The target is the prepilin-type processing-associated H-X9-DG protein from Nitrobacteraceae.

Target sequence: MSALMTKPVAAPTAIAVSEHLDRLELTMEGQRLELSAGRLRAACKCAHCLRARIDGVFPAQFDGIAITTVAPIGGYAVNIGFSDGHVRGIYPWAYLLQLSAA

Starting minibinder: SNHMKLDPENDEITLDLDMPSDITYTTKVKSVKRISDDRYMPTFTVTATRGGKTKTLEFKNFGISEDKLDDFAEEVKALILANLQ

The two are predicted to dock like this:
Amino acid sequence: MSALMTKPVAAPTAIAVSEHLDRLELTMEGQRLELSAGRLRAACKCAHCLRARIDGVFPAQFDGIAITTVAPIGGYAVNIGFSDGHVRGIYPWAYLLQLSAA
Amino acid sequence: SNHMKLDPENDEITLDLDMPSDITYTTKVKSVKRISDDRYMPTFTVTATRGGKTKTLEFKNFGISEDKLDDFAEEVKALILANLQ
Repeated sequence: MSALMTKPVAAPTAIAVSEHLDRLELTMEGQRLELSAGRLRAACKCAHCLRARIDGVFPAQFDGIAITTVAPIGGYAVNIGFSDGHVRGIYPWAYLLQLSAA
Repeated sequence: SNHMKLDPENDEITLDLDMPSDITYTTKVKSVKRISDDRYMPTFTVTATRGGKTKTLEFKNFGISEDKLDDFAEEVKALILANLQ
């Protein structure tokens, strides 16, 4: 894909965390997407999480994890912090759509 | 110069966005909870109109720190513009 060409990525009209802080809820293109905090934490692609996967110490699942912060970034992504102290996760809207479709 | 201020005692939000003059917007606040000395959990909507097109953005139940409020206002503007295209 050339640098002059980008895929359209619909911006959400709603960004919510569930009452028990265990799910991120988005409305994108008129459709509600829900992703569990555990799923989001397990899907983090930050350098620290990639290193943990290489080293064989990345958990297979995250139980009892909560979303503690949400900060949109540049209109294209969201930074999500978790109750385990991990705050490095950046999730482009396209990645959130990919995760929800899997 | 986008700006956000939160008032948890009165459940009020001030949202001042540097928008194109053909966009109007209003904020409807459900709640503003203080979760720590410098962190808040706002729940609110922003309804924005350009010409005959109206979109409502919903923000619910997540923490944001006081030192990030103006950055968050910038992102609200970006989301409004993306949704009114």

All structures here are computed, so every effect on binding is a prediction rather than a measurement.

## Variant 1

Would a binder with K to D at position 60 bind less well than the reference, the best design so far and at present the starting one? Yes, it is predicted to bind far less well.

In strand 5, the binder's K60 forms backbone hydrogen bonds with target I15 and V17 and rests against A16. With aspartate, no reliable complex emerges. The backbone groups remain, so the shorter side chain or reversed charge may be responsible.

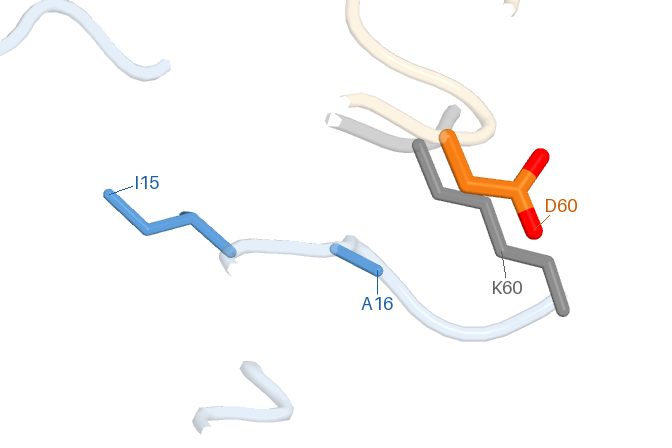
K to D at position 60, with the old side chain gray, the new one orange, and target I15 and A16 blue. In every panel, a dashed line is a polar contact in that particular model; the description keeps to bonds found in a majority of the models.

## Variant 2

Is binding enhanced by R to E at position 39 with F to Y at position 72? No, predicted binding is greatly diminished.

Binder R39, in strand 4, only grazes target T68 and T69, while binder F72, in helix 1, lies against target P72. The variant has no dependable placement. Either the charge reversal or a hydroxyl at a nonpolar contact could be to blame.

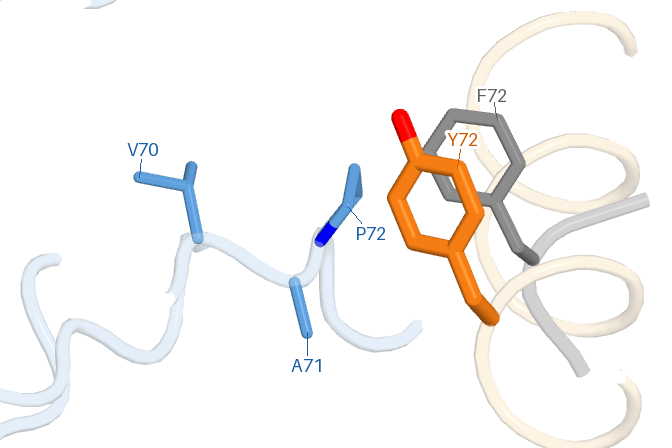
F to Y at position 72, beside target V70, A71 and P72.

## Variant 3

With E to I at position 58, F to Y at position 62 and N to T at position 83, would the binder lose grip? Yes, its modelled grip loosens sharply.

In the reference, E58 pairs with the target backbone at T13 and I15, loop residue F62 meets target I15, V17 and V70, and helix residue N83 hydrogen-bonds to the backbone of target P12. Changing all three leaves the binding mode uncertain.

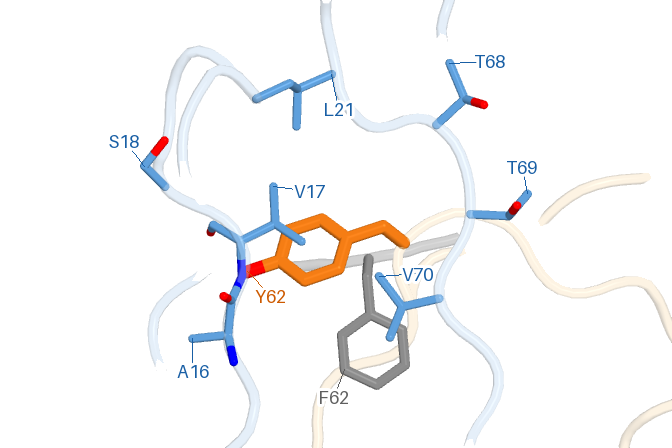
F to Y at position 62, overlaid on the reference pose near target V17, L21 and V70.

## Variant 4

If F to Y at position 62 went in alone, would the complex be more or less stable? It is predicted to be much less stable.

One added hydroxyl is enough to lose a convincing pose. Target I15, V17 and V70 give binder F62 nonpolar surroundings, which probably accommodate extra bulk or polarity poorly.

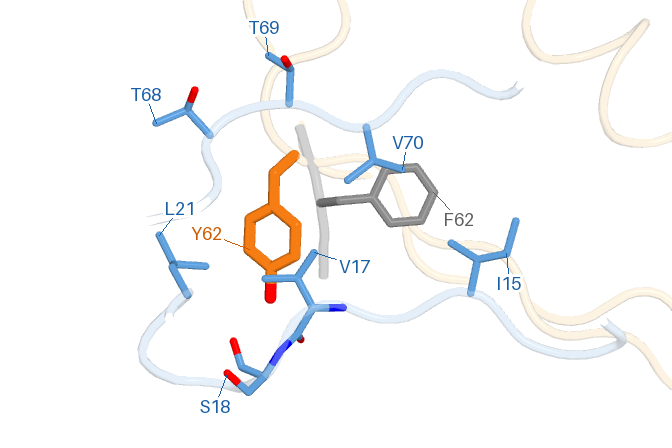
F to Y at position 62, superimposed on the reference pose near target I15, V17 and V70.

## Variant 5

Should the combination of E to N at position 58, K to V at position 60 and N to V at position 61 be avoided? Yes, predicted binding drops steeply.

This binder stretch normally follows the target strand, with loop residue N61 hydrogen-bonding to the backbone of target V17 and S18. Valine lacks asparagine's polar amide, but without a trustworthy complex the loss cannot be traced to one edit.

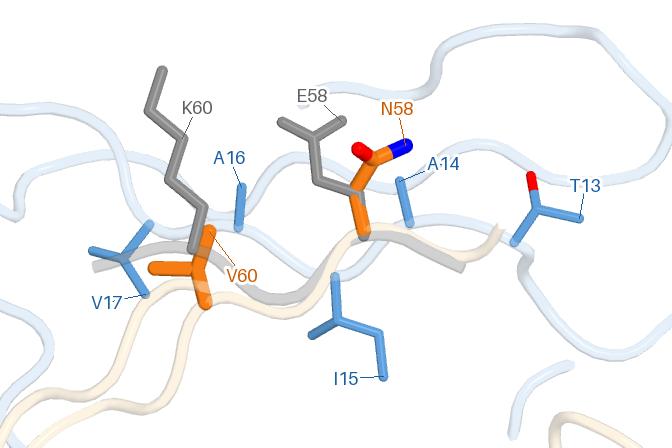
E to N at position 58 and K to V at position 60, overlaid on the reference pose along target T13 to V17.

## Variant 6

Would E to T at position 58, F to W at position 59 and E to F at position 75 make the design bind less well? Yes, far less well in the prediction.

Beside the strand-pairing E58, binder F59 brushes target I15. Binder E75, in helix 1, contacts target P72 and I73 and hydrogen-bonds to the target backbone at G74 and G75. Larger aromatic groups might crowd these sites, though the variant cannot be placed reliably.

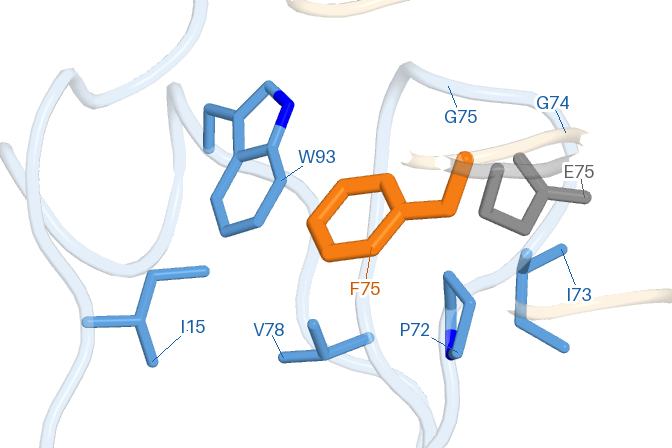
E to F at position 75, near target P72, I73, G74 and W93.

## Variant 7

Is binding enhanced by K to N at position 60? No, computed binding is greatly diminished.

No clear pose preserves lysine's contacts with target I15, A16 and V17. Since neutral asparagine fails as aspartate does, negative charge cannot be the whole explanation. Lysine's length or positive charge may matter.

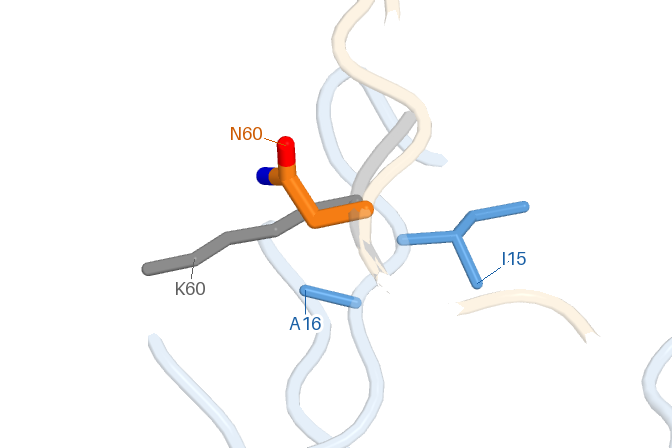
K to N at position 60, beside target I15 and A16.

## Variant 8

Given R to V at position 39, E to L at position 75 and N to S at position 83, would the binder lose grip? Yes, its predicted grip is much looser.

Binder R39 makes little contact, but E75 and N83 tie the helix to target loops through hydrogen bonds. Leucine's side chain cannot form these, and serine may fall short. Both ideas are tentative because the bound arrangement is unresolved.

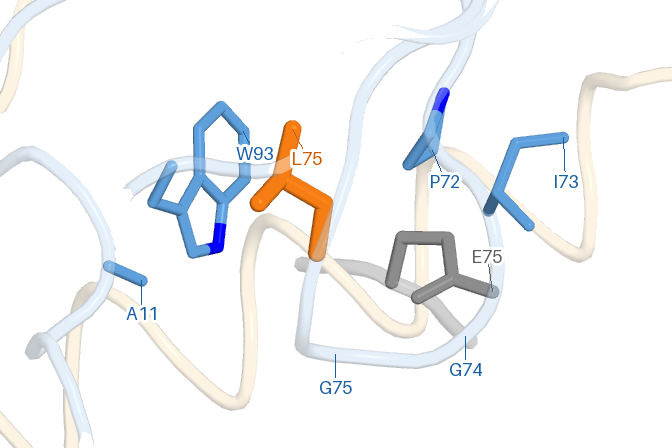
E to L at position 75, near target P72, I73, G74 and G75.

## Variant 9

Would R to Y at position 39, F to Y at position 59 and K to L at position 60 make the complex more or less stable? Much less stable, by prediction.

Binder R39 and F59 only skim the target, whereas K60 lies across target A16. The variant finds no settled pose. Losing lysine is a plausible cause given variants 1 and 7, although the tyrosines may contribute.

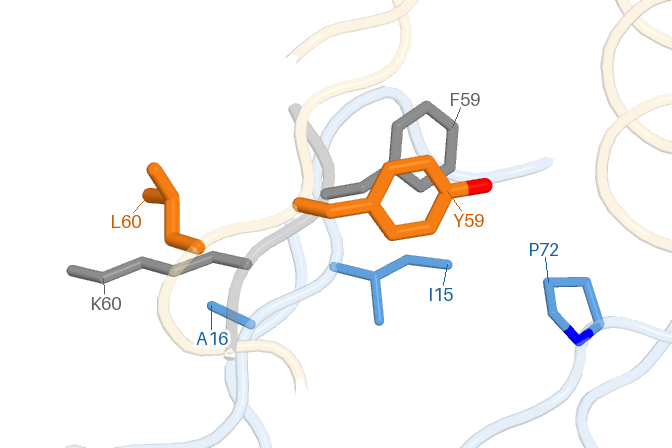
K to L at position 60 and F to Y at position 59, with target I15, A16 and P72.

## Variant 10

Should R to Q at position 39 with S to K at position 65 be avoided? No, the pair greatly boosts predicted binding, and this variant becomes the reference.

Binder Q39 grazes target T68 and T69 just as arginine does, and loop position 65 has no steady contact before or after. Elsewhere, binder L79 gains contact with target P72. These contacts do not explain so large a gain or show which edit supplies it.

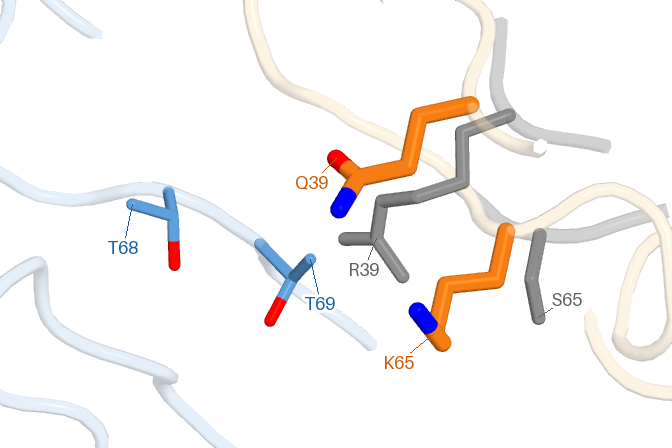
R to Q at position 39 and S to K at position 65, with target T68 and T69.

## Variant 11

Would a variant with E to L at position 58, F to W at position 62 and G to S at position 63 bind less well than the reference? Yes, it is expected to bind far less well.

Binder E58 and G63 make backbone hydrogen bonds, the latter with target T68, and the variant yields no credible pose. Tryptophan may be too large for the space by target I15, V17 and V70, but its effect is not isolated.

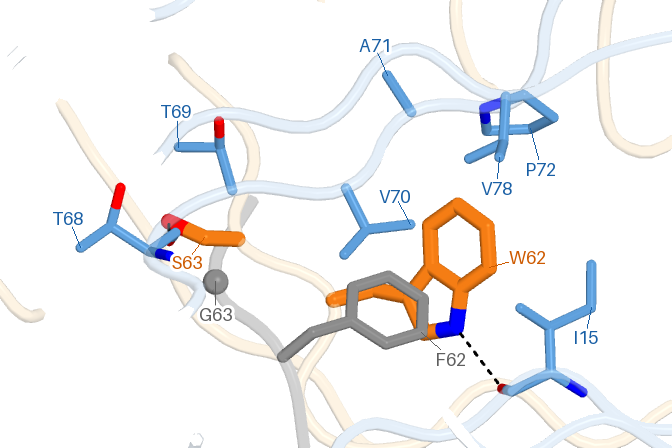
F to W at position 62 and G to S at position 63, near target I15, T68 and V70.

## Variant 12

Is binding enhanced by Q to E at position 39, K to T at position 60 and F to Q at position 62? No, modelled binding is severely diminished.

The edits put an acid near target T68 and T69, remove the lysine over target A16, and offer an amide to a nonpolar patch. Any of these could explain why no well-defined complex forms.

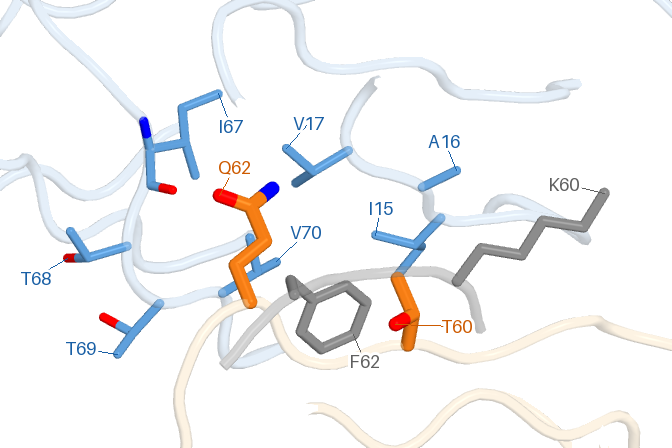
F to Q at position 62 and K to T at position 60, overlaid on the reference pose near target I15, A16, V17 and V70.

## Variant 13

With Q to R at position 39, G to I at position 63 and E to G at position 75, would the binder lose grip? No, its predicted grip tightens greatly, and all three edits enter the reference.

Binder I63 nestles against target L21, I67, T68 and T69, and its backbone hydrogen bond shifts from T68 to V70. The restored R39 bonds to the backbone of target T68. Binder G75 gives up glutamate's bond to target G74 and hardly reaches P72.

Nearby contacts rearrange: binder F72 gains target A71, binder L79 trades target P72 for W93, and binder F62 leaves target V17. Isoleucine's new hydrophobic packing is a likely benefit, but the credit belongs to the set.

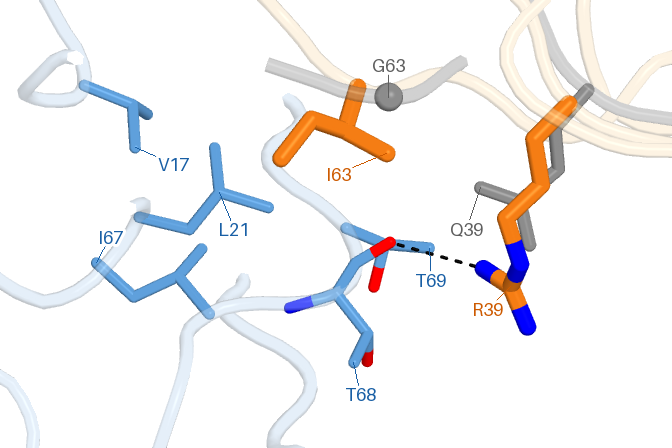
G to I at position 63 and Q to R at position 39, with target L21, I67, T68 and T69.

## Variant 14

If L to M at position 79 went into the binder, would the complex be more or less stable? It is computed to be less stable.

From helix 1, binder L79 touches target P12 and W93. Methionine keeps P12 and adds I15 and P72, but loses W93. Branched leucine may fit better, and flexible methionine may cost more to hold still.

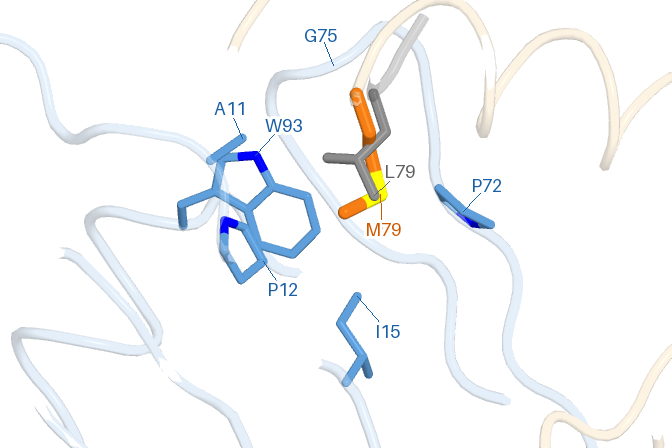
L to M at position 79, among target P12, I15, P72 and W93.

## Variant 15

Should R to Y at position 39, F to Y at position 59 and F to L at position 72 be avoided together? Yes, predicted binding falls sharply.

Binder Y39 contacts target T69 but loses arginine's hydrogen bond to T68. Binder L72 only brushes target V70 and P72, whereas phenylalanine covers A71 and P72. These losses seem to outweigh new contacts, including binder Y59 against target I15.

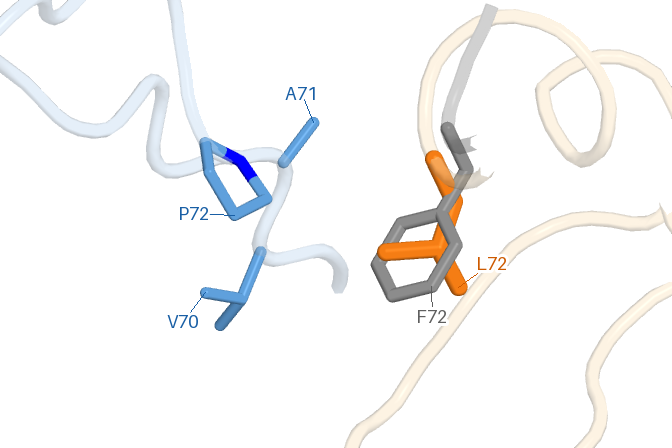
F to L at position 72, beside target V70, A71 and P72.

## Variant 16

Would R to F at position 39, I to Q at position 63 and G to N at position 75 make the design bind less well? Yes, far less well as modelled.

Binder F39 loses the bond to target T68, and Q63 retains only T68 among isoleucine's partners. Binder N75 adds hydrogen bonds to the backbone of target P72 and G74, apparently too little compensation.

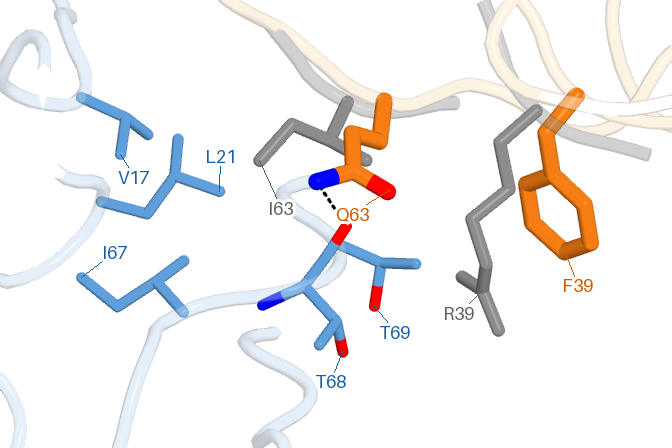
I to Q at position 63 and R to F at position 39, with target L21, I67, T68 and T69.

## Variant 17

Is binding enhanced by E to D at position 58? No, predicted binding is essentially unaltered, and the reference keeps E58.

Both binder residues pair with the backbone of target T13 and I15 and touch A14. Those hydrogen bonds use the main chain, which probably explains why a shorter acid serves about equally well.

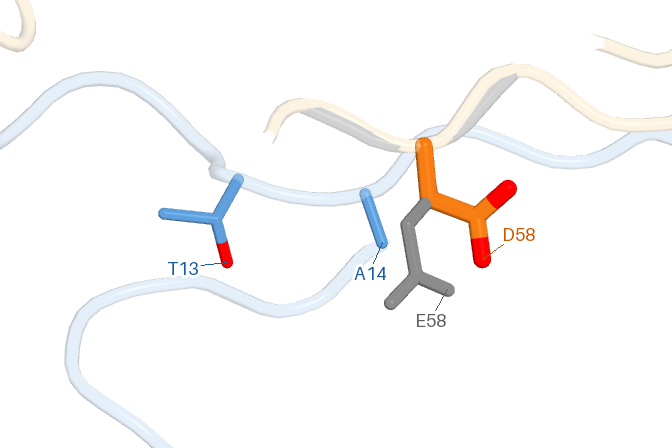
E to D at position 58, beside target T13 and A14.

## Variant 18

If F to V at position 62 were made, would the binder lose grip? No, its predicted grip tightens, and the edit is kept.

Binder V62 holds on to target I15 but gives up V70, while binder F59 now settles against I15. A compact nonpolar residue may let the neighbouring strand sit closer, consistent with the poor showing of variants carrying tyrosine, tryptophan or glutamine here.

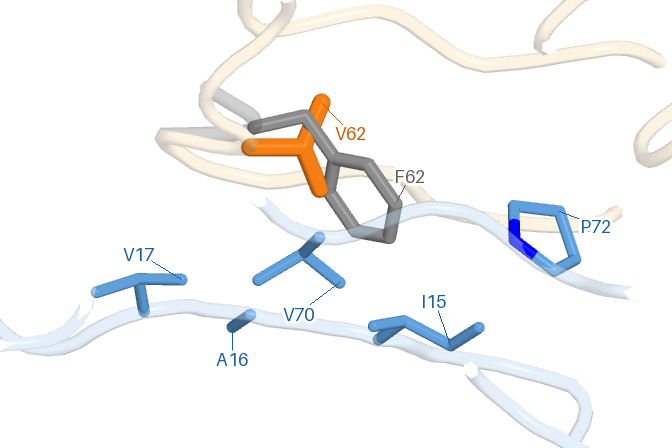
F to V at position 62, near target I15, V17 and V70.

## What the predictions favor

The best design overall is variant 18, predicted to bind far better than the start. It carries F to V at position 62, G to I at position 63, S to K at position 65 and E to G at position 75.

Final sequence: SNHMKLDPENDEITLDLDMPSDITYTTKVKSVKRISDDRYMPTFTVTATRGGKTKTLEFKNVIIKEDKLDDFAEGVKALILANLQ

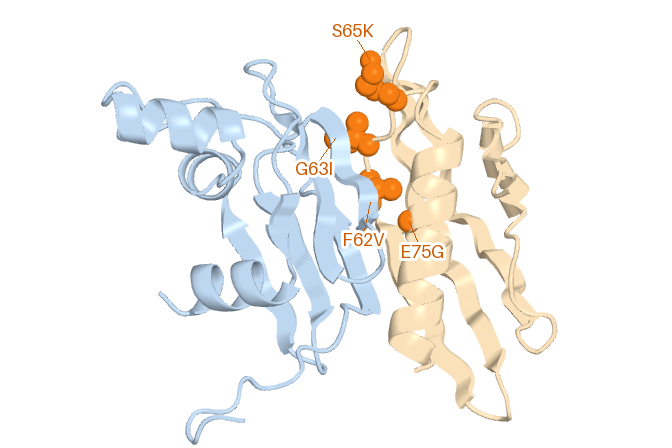
The final complex, with the target pale blue, the binder pale orange, and side chains that differ from the start as orange spheres.

The predictions favor a binder strand that pairs with target T13, I15 and V17, with either acid at position 58 and lysine at 60. In the following loop, they prefer a small nonpolar residue at 62 and, judging from combined edits, isoleucine at 63 reaching toward target L21.

On the binder's helix, the favored design sets aromatic F72 against target A71 and P72, with nonpolar L79 and hydrogen-bonding N83 at target P12. Binder K65 touches target T69 in the final model, but support for it, as for binder R39, F72, G75 and N83, comes only from grouped edits.

Single edits argue against aspartate or asparagine at binder position 60, tyrosine at 62 and methionine at 79. More tentatively, the predictions discourage polar side chains at 63 and bulkier or polar replacements at 62.